The target is a DUF982 domain-containing protein: MKPDLFRRPVTILVGLGFPAEVRSVMDAYRHLAEWPASLRDTAHSIALKACRAALRGEIEAETARGLFAAFAEKHDLLAPDTDVIAASSRRHDKDPHVR

The starting design is a helical minibinder of 82 residues: SPPYTLRELIAMLARLMIRLADVKDAGAEGADPGVTARKLRQVERRLDRLERSIEELAREAPNDEVRRAIQLARIVRETINN

A model of the two together, with the target as the first chain:
Amino acid sequence: MKPDLFRRPVTILVGLGFPAEVRSVMDAYRHLAEWPASLRDTAHSIALKACRAALRGEIEAETARGLFAAFAEKHDLLAPDTDVIAASSRRHDKDPHVR
Amino acid sequence: SPPYTLRELIAMLARLMIRLADVKDAGAEGADPGVTARKLRQVERRLDRLERSIEELAREAPNDEVRRAIQLARIVRETINN
């Protein structure tokens, strides 16, 4: 039994904008592995490495979740209600000039 | 007495990885190489400080969570170098 479940899912938009819940490191890994090669950037590479490390028990599933969520935010995949844990989401003084 | 808990250090490492991704991706998109190099050095200095803090916690209370934090820091360092 894999202890790779997230404490909270990351909800992303897939295909024509349908929500999909990413509930585990394995789910996140599948989405990253399917990501178009021409769009793979450093955020993708980091999230993929983190998910592999978590599946091997080398880092915590919640850490991989945060890095996957950051990848998803960068690529405008997050559903409107999902928190981005690894981004500066807890910074209360977020500059309203920047989106 | 370390100023940060292990959970805080892991969160700081995760934020640093995101910063690193932004710096490297901006470089790939044509940002000035000198600016990119300076920002990468800033990321590396922050990583150095986080690694020292994790090592301090490791000496006081070695456990699987500290070992995982060390692995996360290794991923950041590898990403800086690649």

The site is a mostly helical surface of the target, where hydrophobic Ile46 and Leu67 lie between two polar borders. Asp41, Thr42 and Lys74 form one border, and the acidic loop from Gly57 to Glu60 forms the other. The binder covers the site with its first and third helices. Nothing here is measured in a laboratory: every structure and every effect is a computed prediction. Each mutant is made from, and compared with, the best design so far, called the working design.

The edit D25P, late in the binder's first helix, is predicted to impair binding severely. Asp25 hydrogen-bonds to the side chain and backbone of target Thr42 and forms a salt bridge with target Lys74. Proline offers neither interaction and tends to distort helices. Either drawback could explain why the mutant cannot be placed reliably on the target.

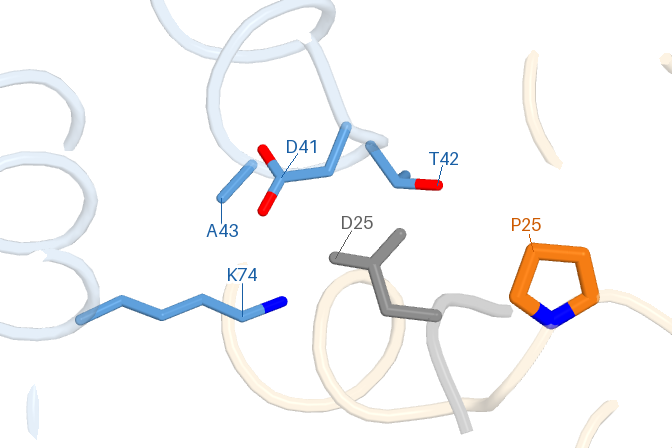
D25P laid onto the earlier pose, with the old side chain gray, the new one orange, and target Asp41, Thr42, Ala43 and Lys74 blue. Dashes in these pictures mark polar contacts in a single prediction; only those that persist from model to model count as bonds in the text.

With R68S, in the third helix, predicted binding is essentially unchanged. Arg68 lies against target Glu58 and Ile59 and hydrogen-bonds to the backbone of Gly57. Serine meets the same loop at Ile59 and Glu60, bonding to the backbone of the latter. One backbone bond apparently substitutes for another, and the working design keeps its arginine.

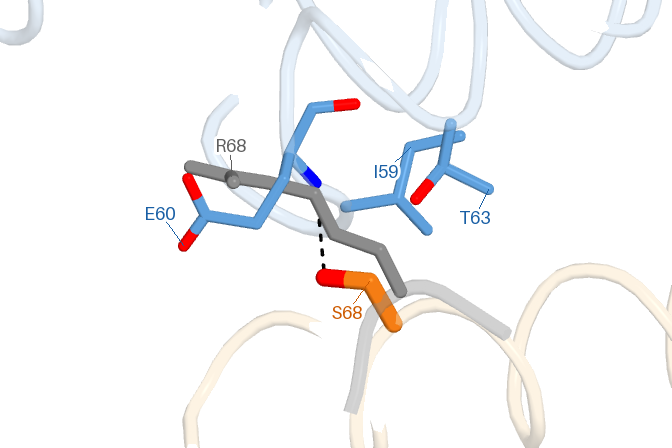
R68S beside target Ile59, Glu60 and Thr63, with the old binder laid onto the new pose.

The D25Q mutant is a poorer predicted binder. Glutamine can still form hydrogen bonds, but it is longer than aspartate and uncharged, and no dependable binding arrangement emerges. The links to target Thr42 and Lys74 seem to need more than a merely polar side chain.

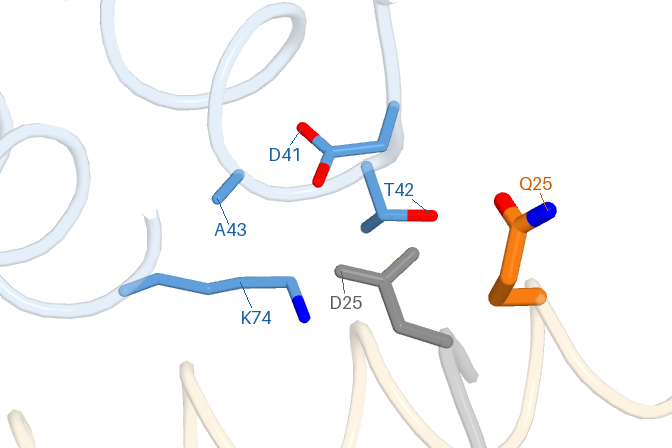
D25Q with target Asp41, Thr42, Ala43 and Lys74.

When M17A is made in the middle of the first helix, the modelled interface improves greatly. Met17 rests on target Ile46 and Leu67, which alanine only grazes, but the binder also moves. Its Ile18 reaches target Lys74, its Arg67 forms a salt bridge with target Glu60, and its Glu65 is no longer close to that like charge. Although some packing at target Asp41 and Thr42 is lost, removing bulk probably lets the whole binder seat better. This mutant becomes the working design.

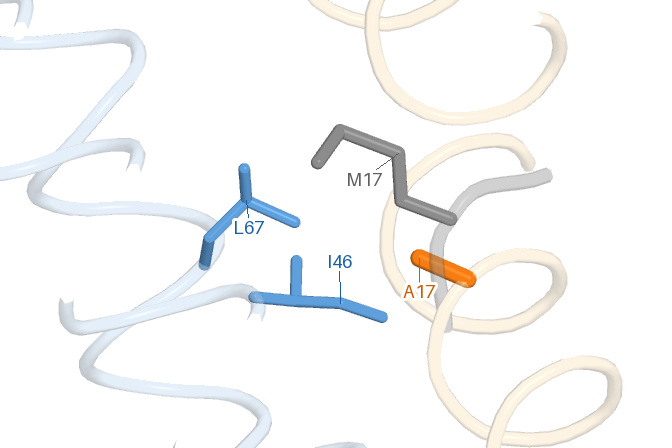
M17A with target Ile46 and Leu67.

D25E is expected to hurt badly. Glutamate preserves the salt bridge with target Lys74 but loses the hydrogen bonds to target Thr42. The binder shifts, giving up the new contacts of its Ile18 and Arg67. Charge alone therefore appears insufficient, and the short reach of aspartate is probably what positions the carboxylate for hydrogen bonding.

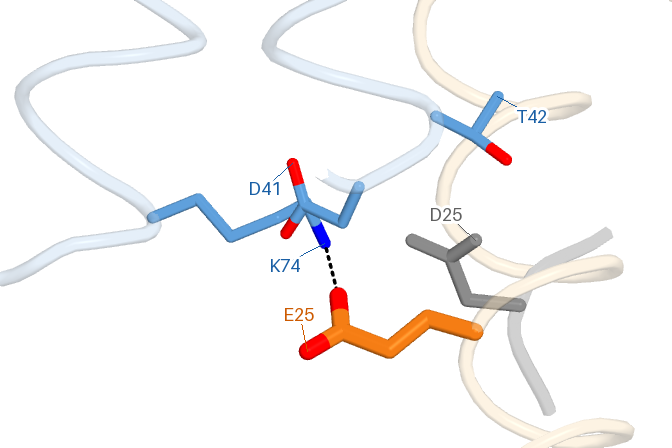
D25E among target Asp41, Thr42 and Lys74.

The first-helix mutant A21L is predicted to bind far worse. Ala21 fits against target Thr42 and Ala43, one helical turn from the binder's Asp25. With leucine the binder has no well-defined placement, which suggests that a larger side chain obstructs this close approach.

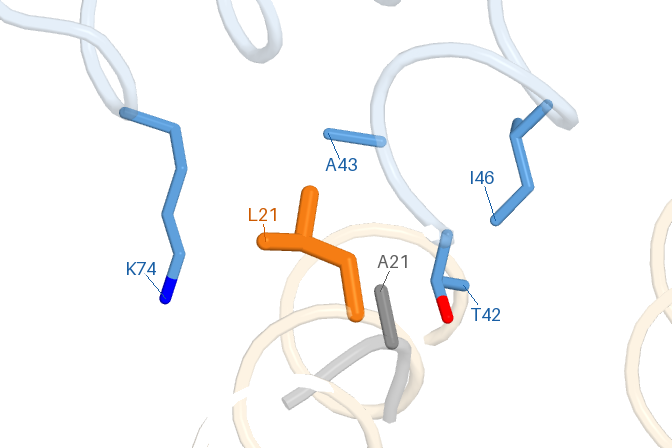
A21L with target Thr42, Ala43, Ile46 and Lys74.

A21F, at the same position, is predicted to impair binding. The ring keeps alanine's partners and also reaches target Ile46, but the binder is displaced: Ile18, Asp25 and Leu72 lose their packing against target Lys74, Thr42 and Thr63, respectively. Extra bulk seems to cost more elsewhere than it gains locally. Shape may matter too, since the flat ring does less harm than the smaller, branched leucine.

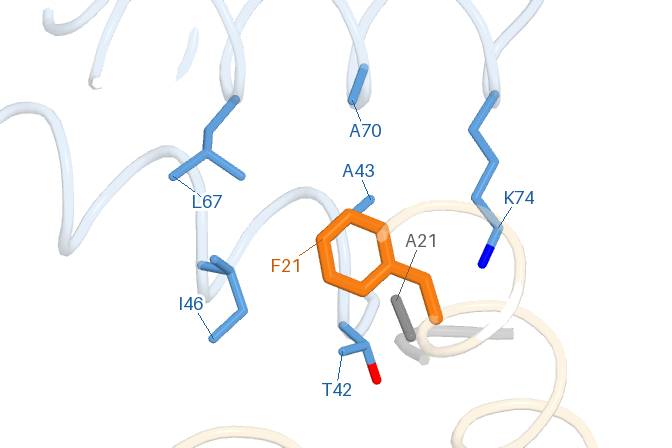
A21F with target Thr42, Ala43, Ile46, Leu67, Ala70 and Lys74.

With V43M, in the second helix, the modelled interface deteriorates sharply. Neither side chain has a persistent contact with the target, yet the binder moves. Its Ile18 leaves target Lys74, and its Arg68 loses a salt bridge with target Glu62. Methionine may disturb the packing among the binder's own helices, though the contacts do not establish a cause.

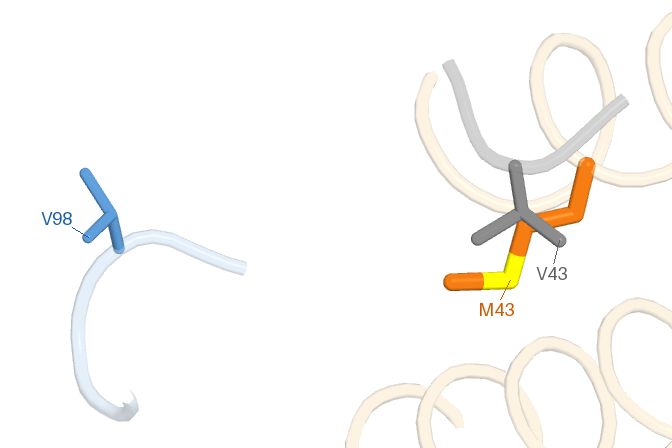
Binder edit V43M with target Val98.

R68H is expected to hurt. In the working design, Arg68 lies against target Glu62 and pairs with its charge, despite the nearby target Arg7. Histidine, shorter and mostly neutral, keeps the contact without the salt bridge. Serine was tolerated before M17A, when Arg68 had no such bridge to lose, so the value of arginine probably depends on how the binder sits.

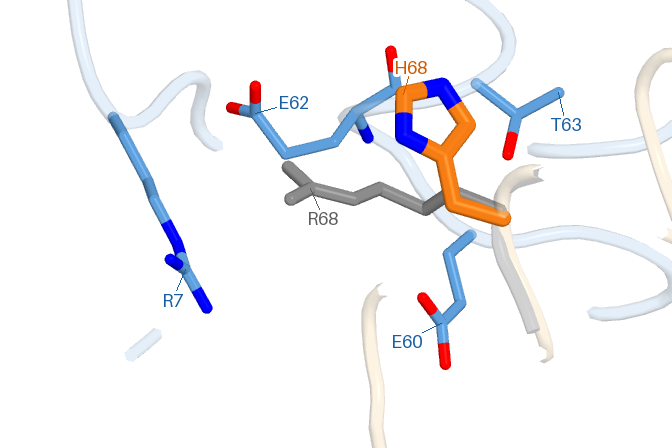
R68H with target Arg7, Glu60, Glu62 and Thr63.

L6A, near the start of the first helix, is predicted to improve binding. Neither leucine nor alanine keeps in contact with the target, so the interface offers no explanation, and any effect through the binder's own fold is conjecture. The edit joins M17A in the working design.

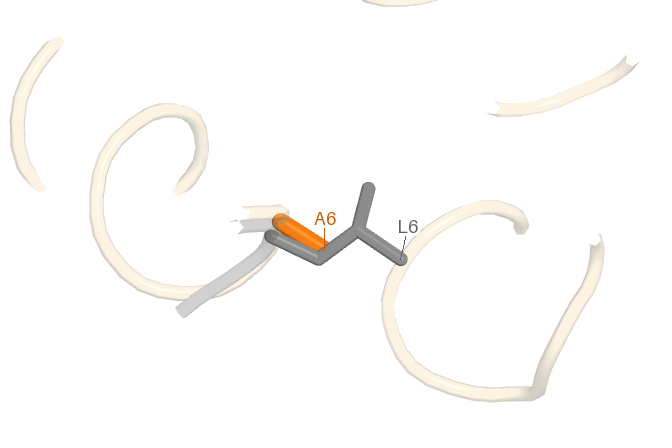
L6A, with no target residue near enough to be drawn.

The third-helix mutant L72K is a much poorer predicted binder. Leu72 nestles against target Thr63 and Leu67, and lysine touches the same residues. It brings a charge into largely nonpolar surroundings, however, and the likely cost is stripping water from that charge. A salt bridge gained between binder Arg68 and target Glu60 does not compensate.

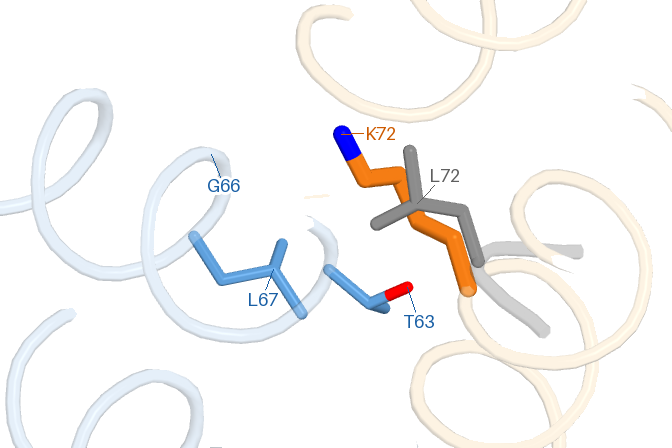
L72K against target Thr63, Gly66 and Leu67.

One turn along the helix, I75P is expected to hurt greatly. Ile75 lies against target Leu67 in the working design, whereas the mutant finds no convincing position on the target. Proline both reduces the hydrophobic side chain and removes a backbone hydrogen bond donor, so packing and helix may suffer together.

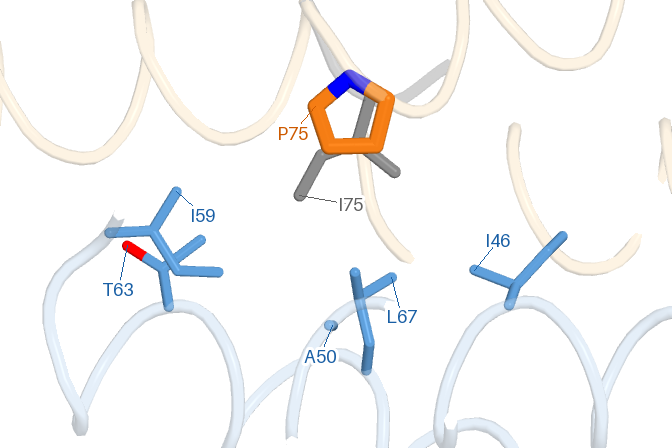
I75P laid onto the earlier pose, with target Ile46, Ala50, Ile59, Thr63 and Leu67.

T79W, near the end of the third helix, is predicted to impair binding severely. Thr79 sits against target Ile46. Tryptophan might suit such a nonpolar partner chemically, but the placement of the binder becomes uncertain, presumably because there is too little room for its rings.

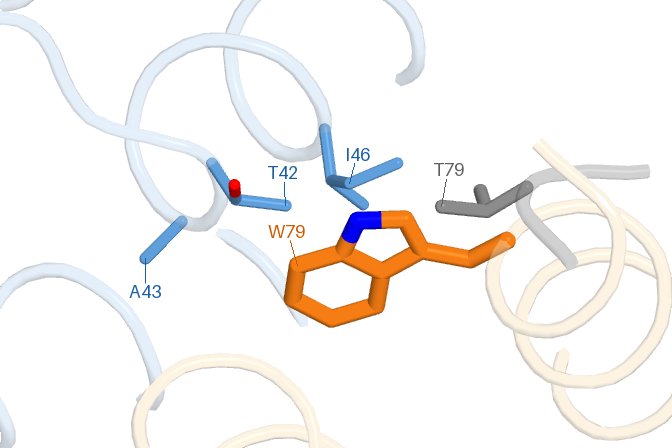
T79W with target Thr42, Ala43 and Ile46.

The I75T mutant is predicted to bind far worse. Threonine branches as isoleucine does but is shorter and polar, a poor match for target Leu67, and no reliable complex results. Since the damage occurs without proline, the hydrophobic side chain at binder position 75 probably matters in itself.

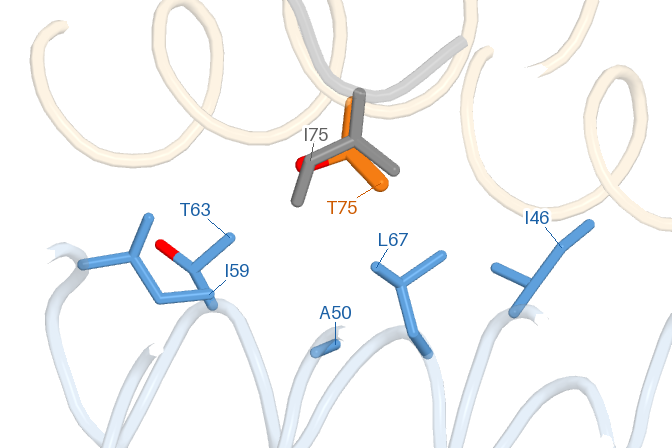
I75T with target Ile46, Ala50, Ile59, Thr63 and Leu67.

Q71A, also in the third helix, is expected to help. Gln71 lies against target Ile59, Glu60 and Thr63, hydrogen-bonding to the Glu60 backbone and to Thr63. Alanine simply touches target Glu58. The binder resettles, bringing its Ala17, Ile18 and Lys24 against target Ile46, Leu67 and Thr42, respectively, while its Asp22 and Arg67 lose salt bridges. Closer packing of the first helix plausibly outweighs the lost polar bonds. The working design takes up this edit.

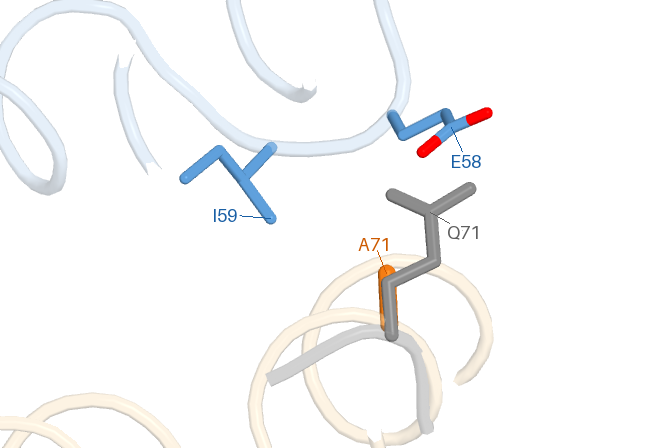
Q71A beside target Glu58 and Ile59, with the old binder laid onto the new pose.

With I75Y, the modelled interface deteriorates. Ile75 now rests on target Lys49. Tyrosine keeps that contact, reaches target Ala53 and hydrogen-bonds to target Glu58, which also gains a salt bridge with binder Arg74. These additions do not account for the result, although a compact aliphatic side chain may fit here with less strain than a polar ring.

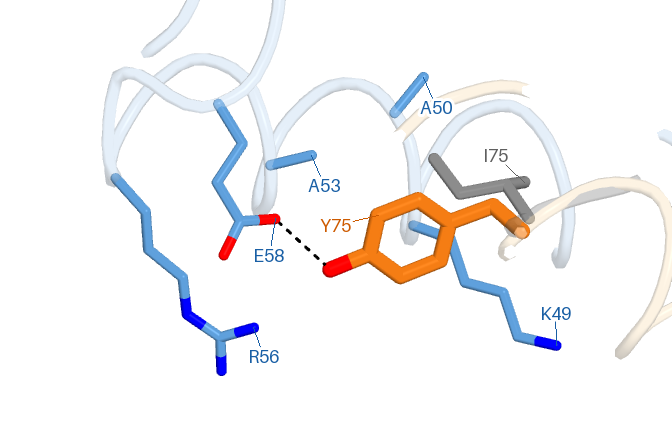
I75Y with target Lys49, Ala50, Ala53, Arg56 and Glu58.

E29G, at the end of the first helix, leaves predicted binding about level. Glycine gives up the salt bridge from Glu29 to target Lys74 and makes no lasting contact of its own. Binder Asp22 pairs with the lysine instead, which may offset the loss. The working design retains Glu29.

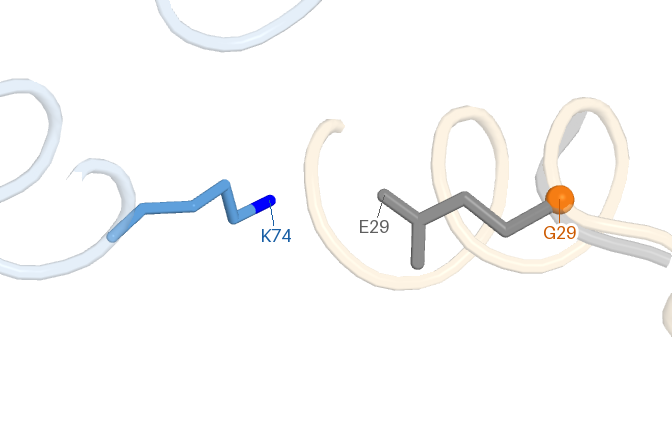
E29G with target Lys74.

The best design overall carries L6A, M17A and Q71A, has a confidently modelled interface, and is predicted to bind far better than the start: SPPYTARELIAMLARLAIRLADVKDAGAEGADPGVTARKLRQVERRLDRLERSIEELAREAPNDEVRRAIALARIVRETINN

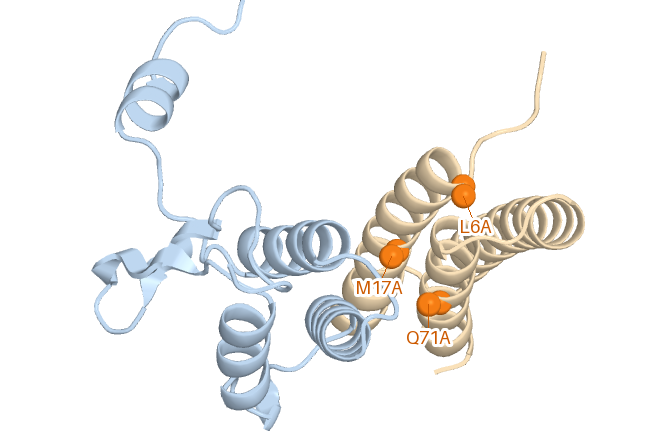
The whole final complex, with the target pale blue, the binder pale orange, and the side chains from L6A, M17A and Q71A as orange spheres.

Against this target, the predictions favor a binder whose helices can lie close to the surface. Alanine is preferred at binder positions 17, 21 and 71, even where a larger residue offers more contacts of its own, and at position 6 for reasons that remain unclear. Position 25 calls for aspartate, which in the best design hydrogen-bonds to target Thr42 and to the backbone of Thr42 and Ala43. Leucine at 72 and isoleucine at 75 supply the favored hydrophobic packing, alongside binder Ile18 (not varied here) on target Leu67 and Ala70, while a modest side chain such as threonine at 79 suits target Ile46.

At the borders, binder Arg68 complements the target's acidic residues and an acidic binder residue pairs with target Lys74, though individual salt bridges can be exchanged. The predictions disfavor bulk at binder positions 21 and 79, lysine at 72, polar replacements at 75, proline within the contacting helices, and methionine at 43, even though that position makes no steady contact with the target.